Target, phosphoglycolate phosphatase from Fibrobacter (possibly a single domain): MNSKADIQALVAQKDLFIFDLDGTLFNTLGDLAPAVNFAMRKFGLKEHDNETVRSFIGNGSMNLIRRAVSNALGLGWPKLESMTIGDIDIAQVHQVYSQFYWENCTAHTVPYEGVVEFIERLRSQAKRVAMVTNKPVKPSEIILQKFNLLKHFDAYLCGDTSPERKPSPAGIQAILKQLGTDPKKALMIGDDTPDVMASKNAGIDCVALLEGFGKPENLLPLEPPYTIGHIKDFPY

Starting nanobody: QVQLVETGGGLVQPGGSLRLSCTASGFAFSIFPMTWYRQAPGKQRELVAVIGAAGLFTNYTDSVRGRFTISRDNTKNMVYLQMNSLKPEDTAVYYCNVRSLSSWGQGTQVTVSS

Predicted structure:
């Protein structure tokens, strides 16, 4: 993990800070797991424990559902384009999941320690703040609004509003272009492999958070340029 | 080049209604929150309403809450401000703005008088 001094110097060099949402800004597992399991019950599928649901998060809500359905059927890791797994129509499961999640996504979801303070500090220093997440825009705006954070974001792209999902660099590239930010002045902050890969593909620096939803054994082989525990470990 | 063009202002009696429109071009409209501001003669420009990039989050200054509604159409690159129950104190030049790009339109005059 990088030293406090290294991270302080890095932050001072940057003008734009791009965040993921799940496992980075917010611990969303407490609401994602019940929503997945509500959909599992509605389709007669076995439910998953929280750590199993955590392993499905990061590649958008359709892939969350594909993984949940495939695992419930005792099948392997699904192809990302599958619209039917077994005899189960993925779009129907996703619709049931999404309706429940939209109504319940702020019941247990909380920001990680230090997130509010860090974003407010960035804004007080006239730094720009953006979000690129594979999460759909509707729950993303609901969650950010609940904690009065949405007003701090200069621009954001979500799984259903981005040209392509992470690990594609497209969302990061769009943010850089539209805000007129030199890639050398931008920093991606994320907790999972799509974040590290998207930042490398976009040619920007990344701080990988080791205490989010992603597993360090999957993150570290990607050689993220910077690693810390989580947002609270950014120097004040 | 970022351009914002406000229309729909005019003279209206107290209690009346107006709908302001803002046409946006030169940037990826759908990824930015949008804001309406107003400036009365001799006063500082003040926030009126804000809308999130997808159009789901809205917020208002207290003096207009319940009377004004901000909306957007990302397929047309438009932001709207529906103004109901207008009062003389709503008289101002109204501007739409992309705060993060520091871009302002020329504004549209709203005058509320009998």
């Amino acid at each position: 993990m990088n030293s406090k001094a290294d991270i302080q110097a890095l932050v001072a060099q940057k003008d734009l800070f791009i965040f993921d949402l799940d496992g980075t800004l917010f611990n969303t597992l407490g609401d994602l797991a019940p929503a997945v399991n509500f959909a599992m019950r509605k389709f007669g599928l076995k439910e998953h424990d929280n750590e199993t649901v955590r392993s499905f998060i990061g590649n958008g809500s359709m892939n969350l559902i594909r993984r949940a359905v495939s695992n419930a059927l005792g099948l392997g890791w699904p192809k990302l384009e599958s619209m039917t797994i077994g005899d189960i129509d993925i779009a129907q499961v996703h619709q049931v999941y999404s309706q429940f999640y939209w109504e319940n996504c702020t019941a247990h979801t909380v920001p990680y320690e230090g997130v509010v303070e860090f974003i407010e500090r960035l804004r007080s220093q006239a730094k720009r703040v953006a979000m690129v997440t594979n999460k759909p825009v509707k729950p993303s705006e609901i969650i950010l609004q609940k904690f009065n954070l949405l007003k701090h974001f200069d621009a954001y792209l979500c799984g259903d509003t981005s040209p392509e999902r992470k690990p594609s660099p497209a969302g990061i590239q769009a943010i850089l272009k539209q805000l007129g930010t030199d890639p050398k002045k931008a920093l991606m902050i994320g907790d999972d492999t799509p974040d590290v890969m998207a930042s490398k593909n976009a040619g920007i620096d990344c701080v990988a958070l080791l205490e989010g939803f992603g597993k360090p054994e999957n993150l570290l082989p990607l050689e993220p340029p910077y690693t810390i525990g989580h947002i609270k470990d950014f120097p004040y | 080049q970022v351009q914002l063009v406000e229309t729909g202002g005019g003279l209206v009696q107290p209690g009346g209604s107006l709908r302001l429109s803002c046409t946006a071009s030169g940037f990826a409209f759908s990824i930015f929150p949008m804001t309406w501001y107003r400036q009365a003669p001799g006063k500082q420009r003040e926030l009126v309403a804000v809308i999130g990039a997808a159009g789901l989050f809205t917020n208002y200054t207290d003096s207009v809450r319940g009377r004004f509604t901000i909306s957007r159409d990302n397929t047309k690159n438009m932001v709207y401000l529906q103004m109901n129950s207008l009062k003389p104190e709503d008289t101002a030049v109204y501007y739409c703005n992309v705060r993060s790009l520091s871009s302002w339109g020329q504004g549209t005059q709203v005058t509320v008088s009998s």

The site comprised a target helix bearing Val137, Glu141 and Gln145, a stretch from Asp154 into the strand around Tyr156, and a second helix bearing Gln178 and Leu179. Numbering is sequential along each chain and follows no antibody scheme. All structures and binding outcomes here were computed, and none was measured.

With the binder replacements Phe27 to Tyr and Ala54 to Val in place, predicted binding was far weaker than for the starting design. Phe27 in CDR1 had only grazed target Gln178, while Ala54 in CDR2 lay against target Val137 and hydrogen-bonded through its backbone to Glu141. Branched valine may have crowded that spot, but the variant gave no reliable structure.

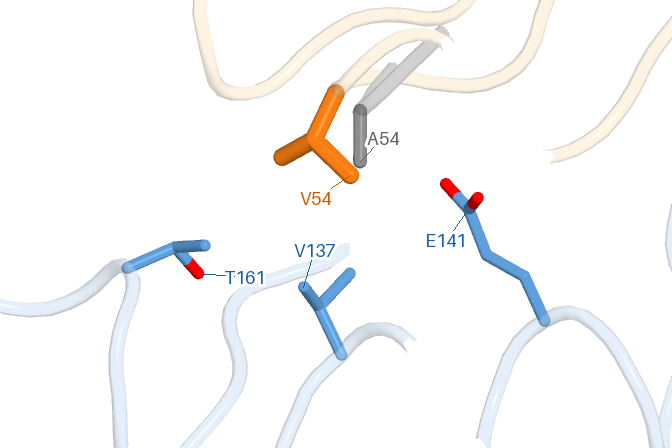
Ala54 to Val near target Val137 and Glu141, with the old side chain gray, the new one orange and target residues blue. The close-ups each come from a single predicted structure, whose polar contacts are dashed; the text counts only contacts that most of the models share.

Our model estimated that Ile31 to Ala greatly diminished binding. Ile31 had contacted target Ala155, Leu157 and Gln178 and paired its backbone with that of Tyr156. The variant could not be placed with confidence, suggesting that this pairing needs the support of a substantial nonpolar side chain.

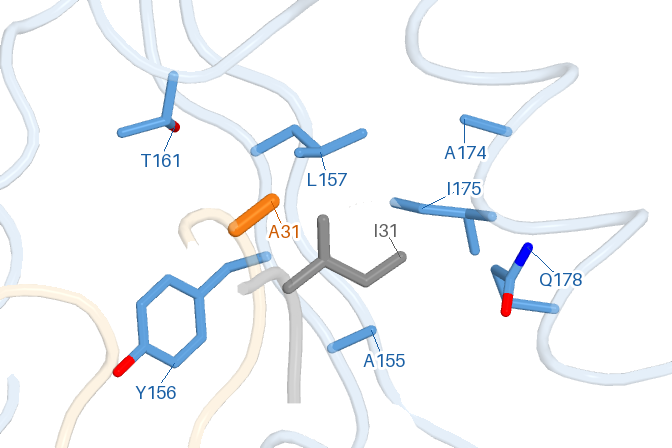
Ile31 to Ala near target Ala155, Tyr156, Leu157 and Gln178.

Ala53 to Asn with Ser100 to Tyr was predicted to make binding much weaker. Ala53 had rested on target Tyr156, and Ser100 in CDR3 had hydrogen-bonded to target Arg128 and Asp154. No dependable pose emerged, and either larger side chain may have been too bulky.

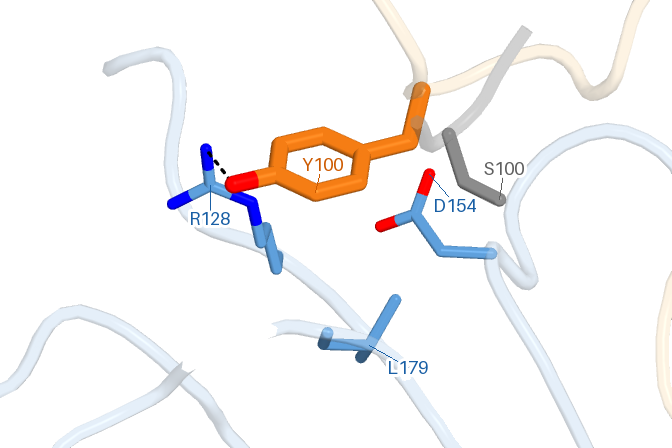
Ser100 to Tyr near target Arg128, Asp154 and Leu179.

The variant with Ala28 to Leu and Ala54 to Ser was expected to be far better able to bind, and became the running best. Leu28 made the same contacts with target Gln178 as alanine had. Ser54 added a hydrogen bond to target Glu141, whose carboxylate suits a hydroxyl donor. Binder Leu56 and Phe57 also reached target Ile142, and binder Ser100 gained a bond to target Asp154. Neither replacement was tested alone.

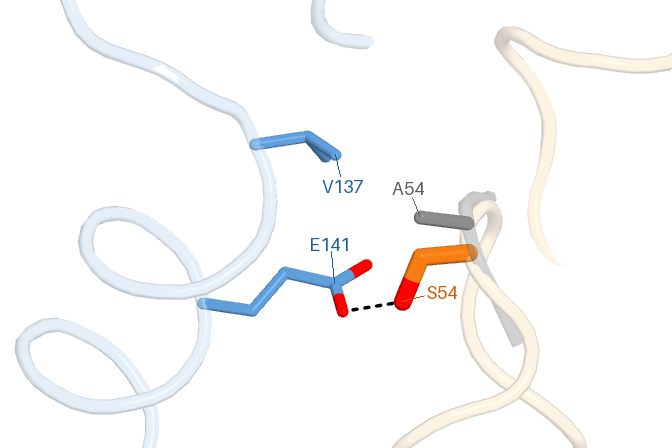
Ala54 to Ser near target Val137 and Glu141.

With Ser100 to Asn in place, modelled binding was weaker than for the running best. Asparagine still bonded to target Arg128 and Asp154 and now leaned on Arg128, but lost serine's bond to the Asp154 backbone. Binder Leu101 also left target Leu179, so the longer side chain may have shifted CDR3.

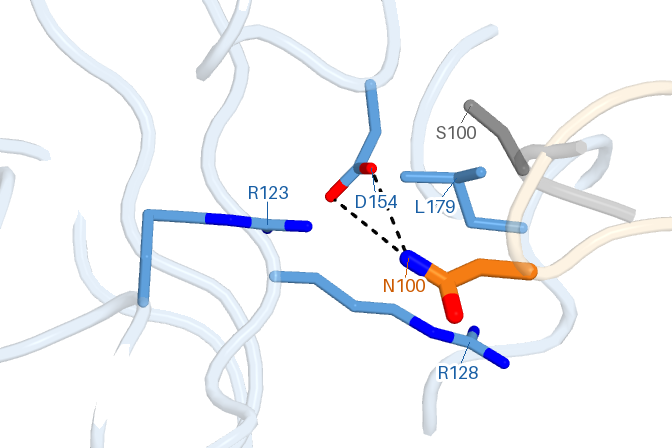
Ser100 to Asn near target Arg128, Asp154 and Leu179.

Our model estimated that Ile31 to Thr with Gly52 to Glu sharply reduced binding. No trustworthy pose was obtained. Threonine offered less nonpolar surface to target Ala155 and Leu157, while glutamate put a negative charge where glycine had skirted target Glu141. Either could account for the loss.

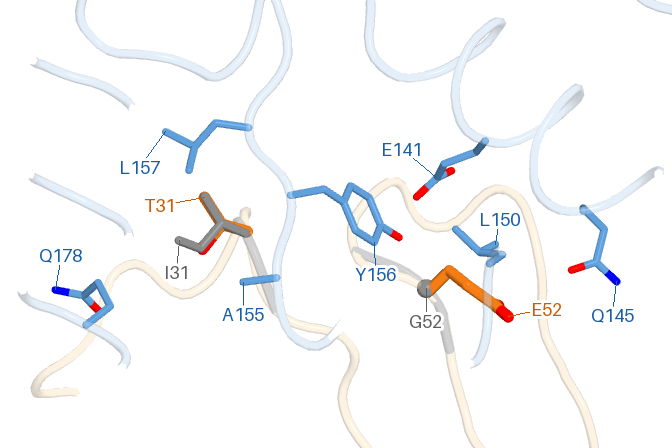
Ile31 to Thr and Gly52 to Glu, laid onto the earlier design's pose, near target Glu141, Tyr156 and Leu157.

On this prediction, Leu28 to Ala with Leu56 to Phe would make binding much weaker. Ala28 retained the contacts with target Gln178, and Phe56 touched target Lys138 as well as Ile142. Binder Phe57, however, traded its packing against target Glu141 and Ile142 for a backbone bond to Glu141, and binder Ser100 lost a bond to target Asp154. The new ring may have displaced its neighbour, although losing Leu28 could also have mattered.

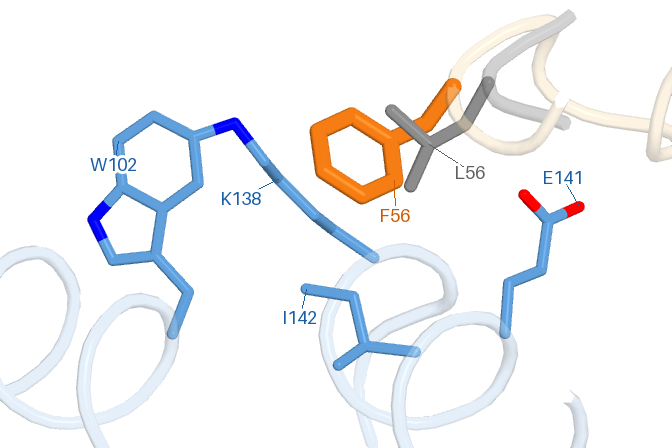
Leu56 to Phe near target Lys138, Glu141 and Ile142.

The variant with Ser54 to Thr and Ser100 to Arg was predicted to be far less able to bind. The serines had bonded to target Glu141 and Asp154, respectively, and the new complex was too uncertain to interpret. Threonine's extra methyl may have been crowded, or arginine repelled by target Arg128.

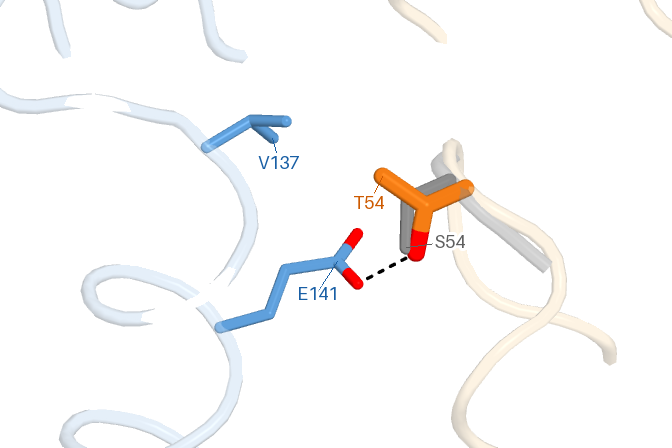
Ser54 to Thr near target Val137 and Glu141.

With Phe27 to Trp and Phe32 to Leu in place, computed binding was far weaker than for the running best. Phe27 had been peripheral, whereas Phe32 had covered target Ala155, Gln178 and Leu179. Leucine may have filled that space poorly, but without a reliable structure, disruption by tryptophan remained possible too.

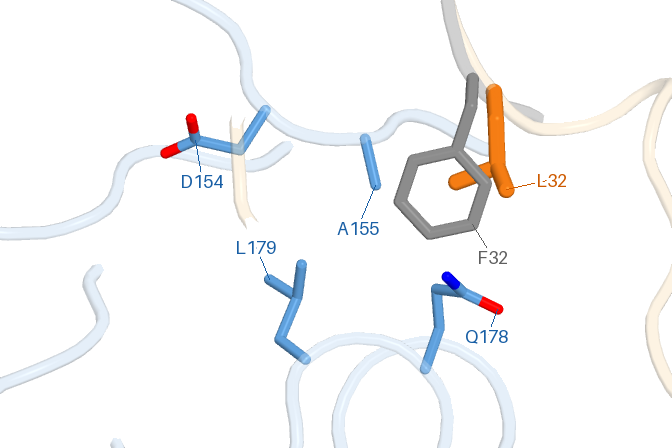
Phe32 to Leu near target Ala155, Gln178 and Leu179.

Our model estimated that Ala53 to Val with Phe57 to Ser diminished binding. Val53 preserved alanine's contacts with target Glu141 and Tyr156. Ser57 bonded to the target Glu141 backbone but gave up the ring's contacts with target Ile142, Gln145 and Leu150, the likelier cause. Binder Leu56, Ser100 and Leu101 also lost contacts.

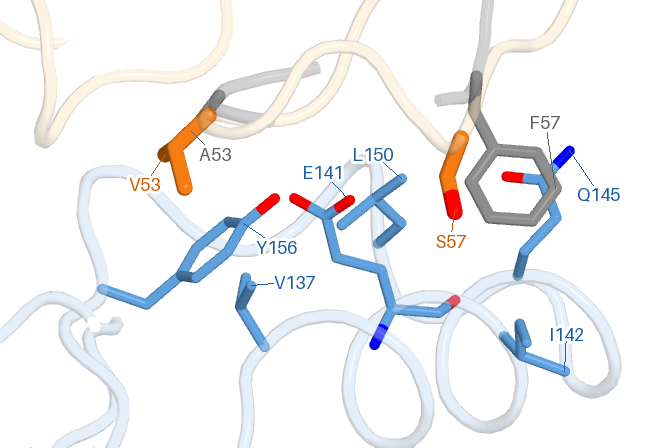
Phe57 to Ser and Ala53 to Val near target Glu141, Ile142, Leu150 and Tyr156.

Ser30 to Tyr with Ser100 to Ala was predicted to make binding stronger, and both were carried forward. Ser30 had lacked a steady partner, whereas tyrosine reached target Thr161. Ala100 gave up the hydroxyl's bonds to target Asp154 but still lay against it and kept the backbone bond to target Arg128. The new aromatic contact may have outweighed the lost bonds, though the two effects were not separated.

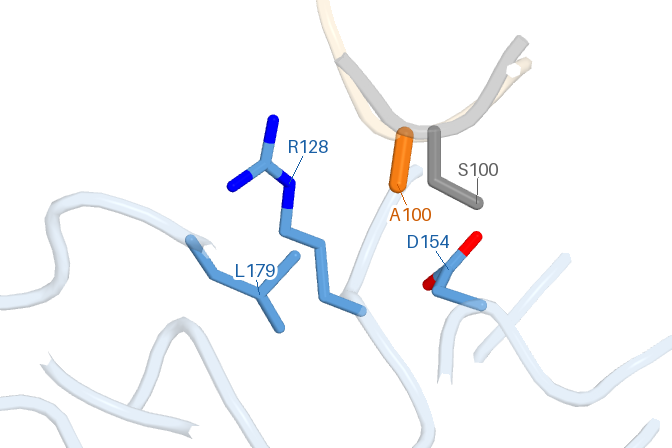
Ser100 to Ala near target Arg128 and Asp154.

The variant with Leu28 to Ser and Ala100 to Ser was expected to be much less able to bind. Ser28 added a hydrogen bond to target Gln178, and Ser100 merely matched alanine's contacts. Binder Leu56 and Phe57 both lost target Ile142, suggesting that the extra polar bond did not repay lost nonpolar packing.

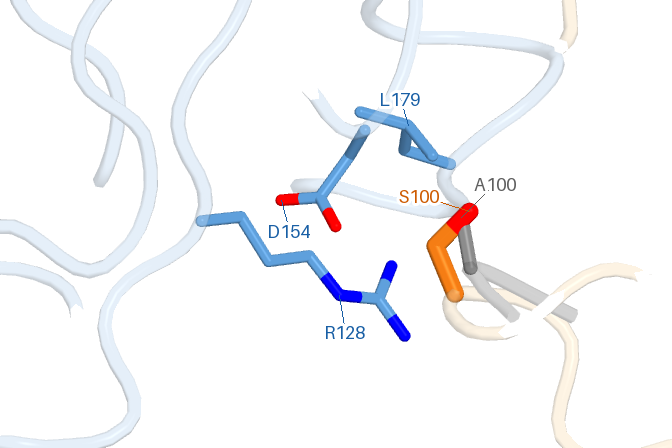
Ala100 to Ser near target Arg128 and Asp154.

With Phe57 to Trp in place, predicted binding was weaker than for the running best. Tryptophan hydrogen-bonded to target Gln145 and stayed against Leu150, but no longer lay on Glu141 or Ile142. Binder Leu56 shifted from target Ile142 to Lys138. The larger ring apparently fitted this helix less closely.

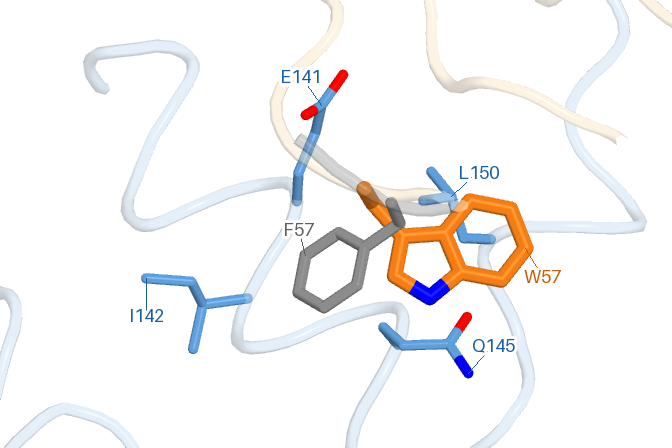
Phe57 to Trp near target Glu141, Ile142, Gln145 and Leu150.

Our model estimated that Leu28 to Tyr with Ala100 to Asn greatly diminished binding. Leu28 had contacted target Gln178, and Ala100 target Arg128 and Asp154, but the variant could not be positioned reliably. Asparagine had already been unfavorable at position 100, and tyrosine's bulk may have added to the cost.

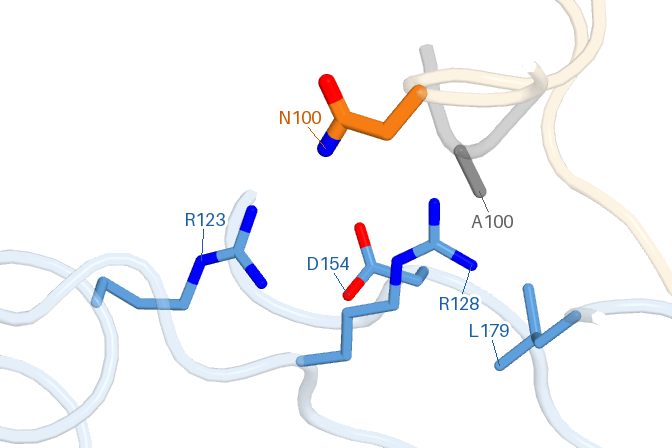
Ala100 to Asn near target Arg128, Asp154 and Leu179.

On this prediction, Gly52 to Ser would make binding stronger, and the variant became the running best. Glycine had only brushed target Glu141 and Tyr156, whereas serine hydrogen-bonded to Glu141. A second small hydroxyl donor for this carboxylate, alongside binder Ser54, probably explained the gain.

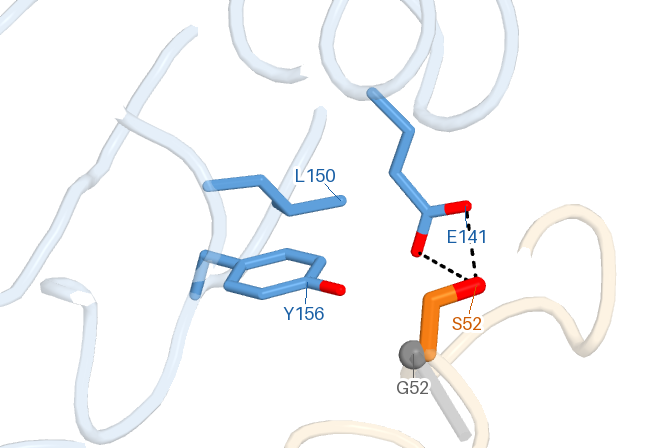
Gly52 to Ser near target Glu141, Leu150 and Tyr156.

The variant with Ser54 to Gly and Ala100 to Leu was predicted to be less able to bind. Gly54 lost the contact with target Val137 and the side-chain bond to Glu141. Leu100 pressed against target Arg128 and Asp154 but lost the backbone bond to Arg128. Binder Pro33 also left target Tyr156, and a new backbone bond from binder Leu56 to target Glu141 apparently did not compensate.

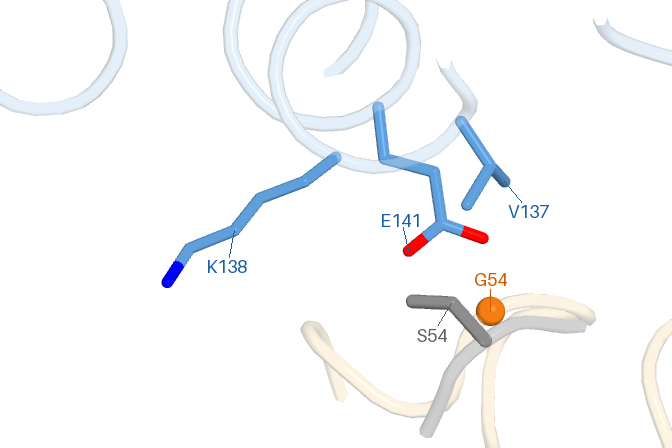
Ser54 to Gly near target Val137, Lys138 and Glu141.

With Phe27 to Leu in place, computed binding was about the same as for the running best, which was retained. Both residues scarcely reached target Gln178, consistent with a minor role at the interface.

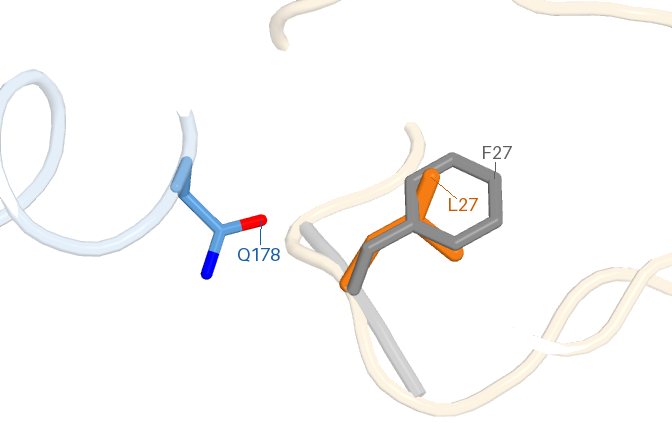
Phe27 to Leu near target Gln178.

The best design overall combined Ala28 to Leu, Ser30 to Tyr, Gly52 to Ser, Ala54 to Ser and Ser100 to Ala. It had a confidently modelled interface and was predicted to bind far better than the starting nanobody.

Final sequence: QVQLVETGGGLVQPGGSLRLSCTASGFLFYIFPMTWYRQAPGKQRELVAVISASGLFTNYTDSVRGRFTISRDNTKNMVYLQMNSLKPEDTAVYYCNVRALSSWGQGTQVTVSS

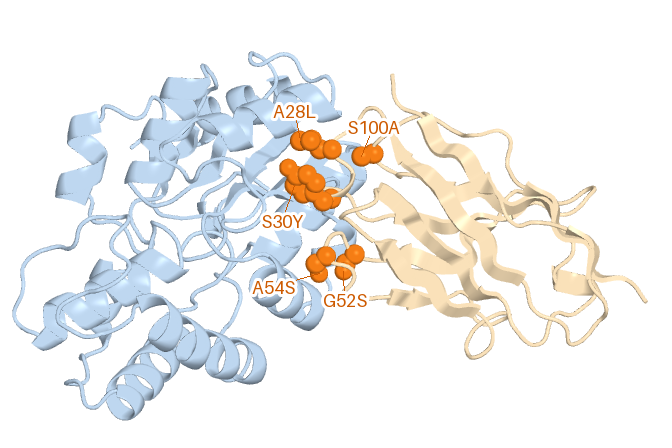
The final complex, with the target pale blue, the binder pale orange and side chains that differ from the start as orange spheres.

In CDR1, the predictions favored nonpolar side chains: Ile31 and Phe32 between the target's Ala155 strand and Gln178 helix, with Pro33 on target Tyr156. Leu28 against target Gln178 and Tyr30 against target Thr161 were also favored, although each arrived with another replacement. In CDR2, they favored small hydroxyl donors at positions 52 and 54 for target Glu141, a compact residue at 53, and Leu56 and Phe57 over target Ile142. In CDR3, they favored a small residue at 100 that kept its backbone bond to target Arg128. Binder Arg99, never varied, formed a salt bridge with target Asp154 and bonded to the target backbone at Lys151 and Phe153, despite the nearby like charge of target Arg123.

The predictions argued against shortening binder Ile31, exchanging Phe57 for a much smaller or larger residue, and placing anything larger than serine at 100. Paired replacements also cast doubt on branching at 54, an acid at 52 and losing the ring at 32. Variants that gained a hydrogen bond while losing packing on target Ile142 were consistently predicted to bind more weakly.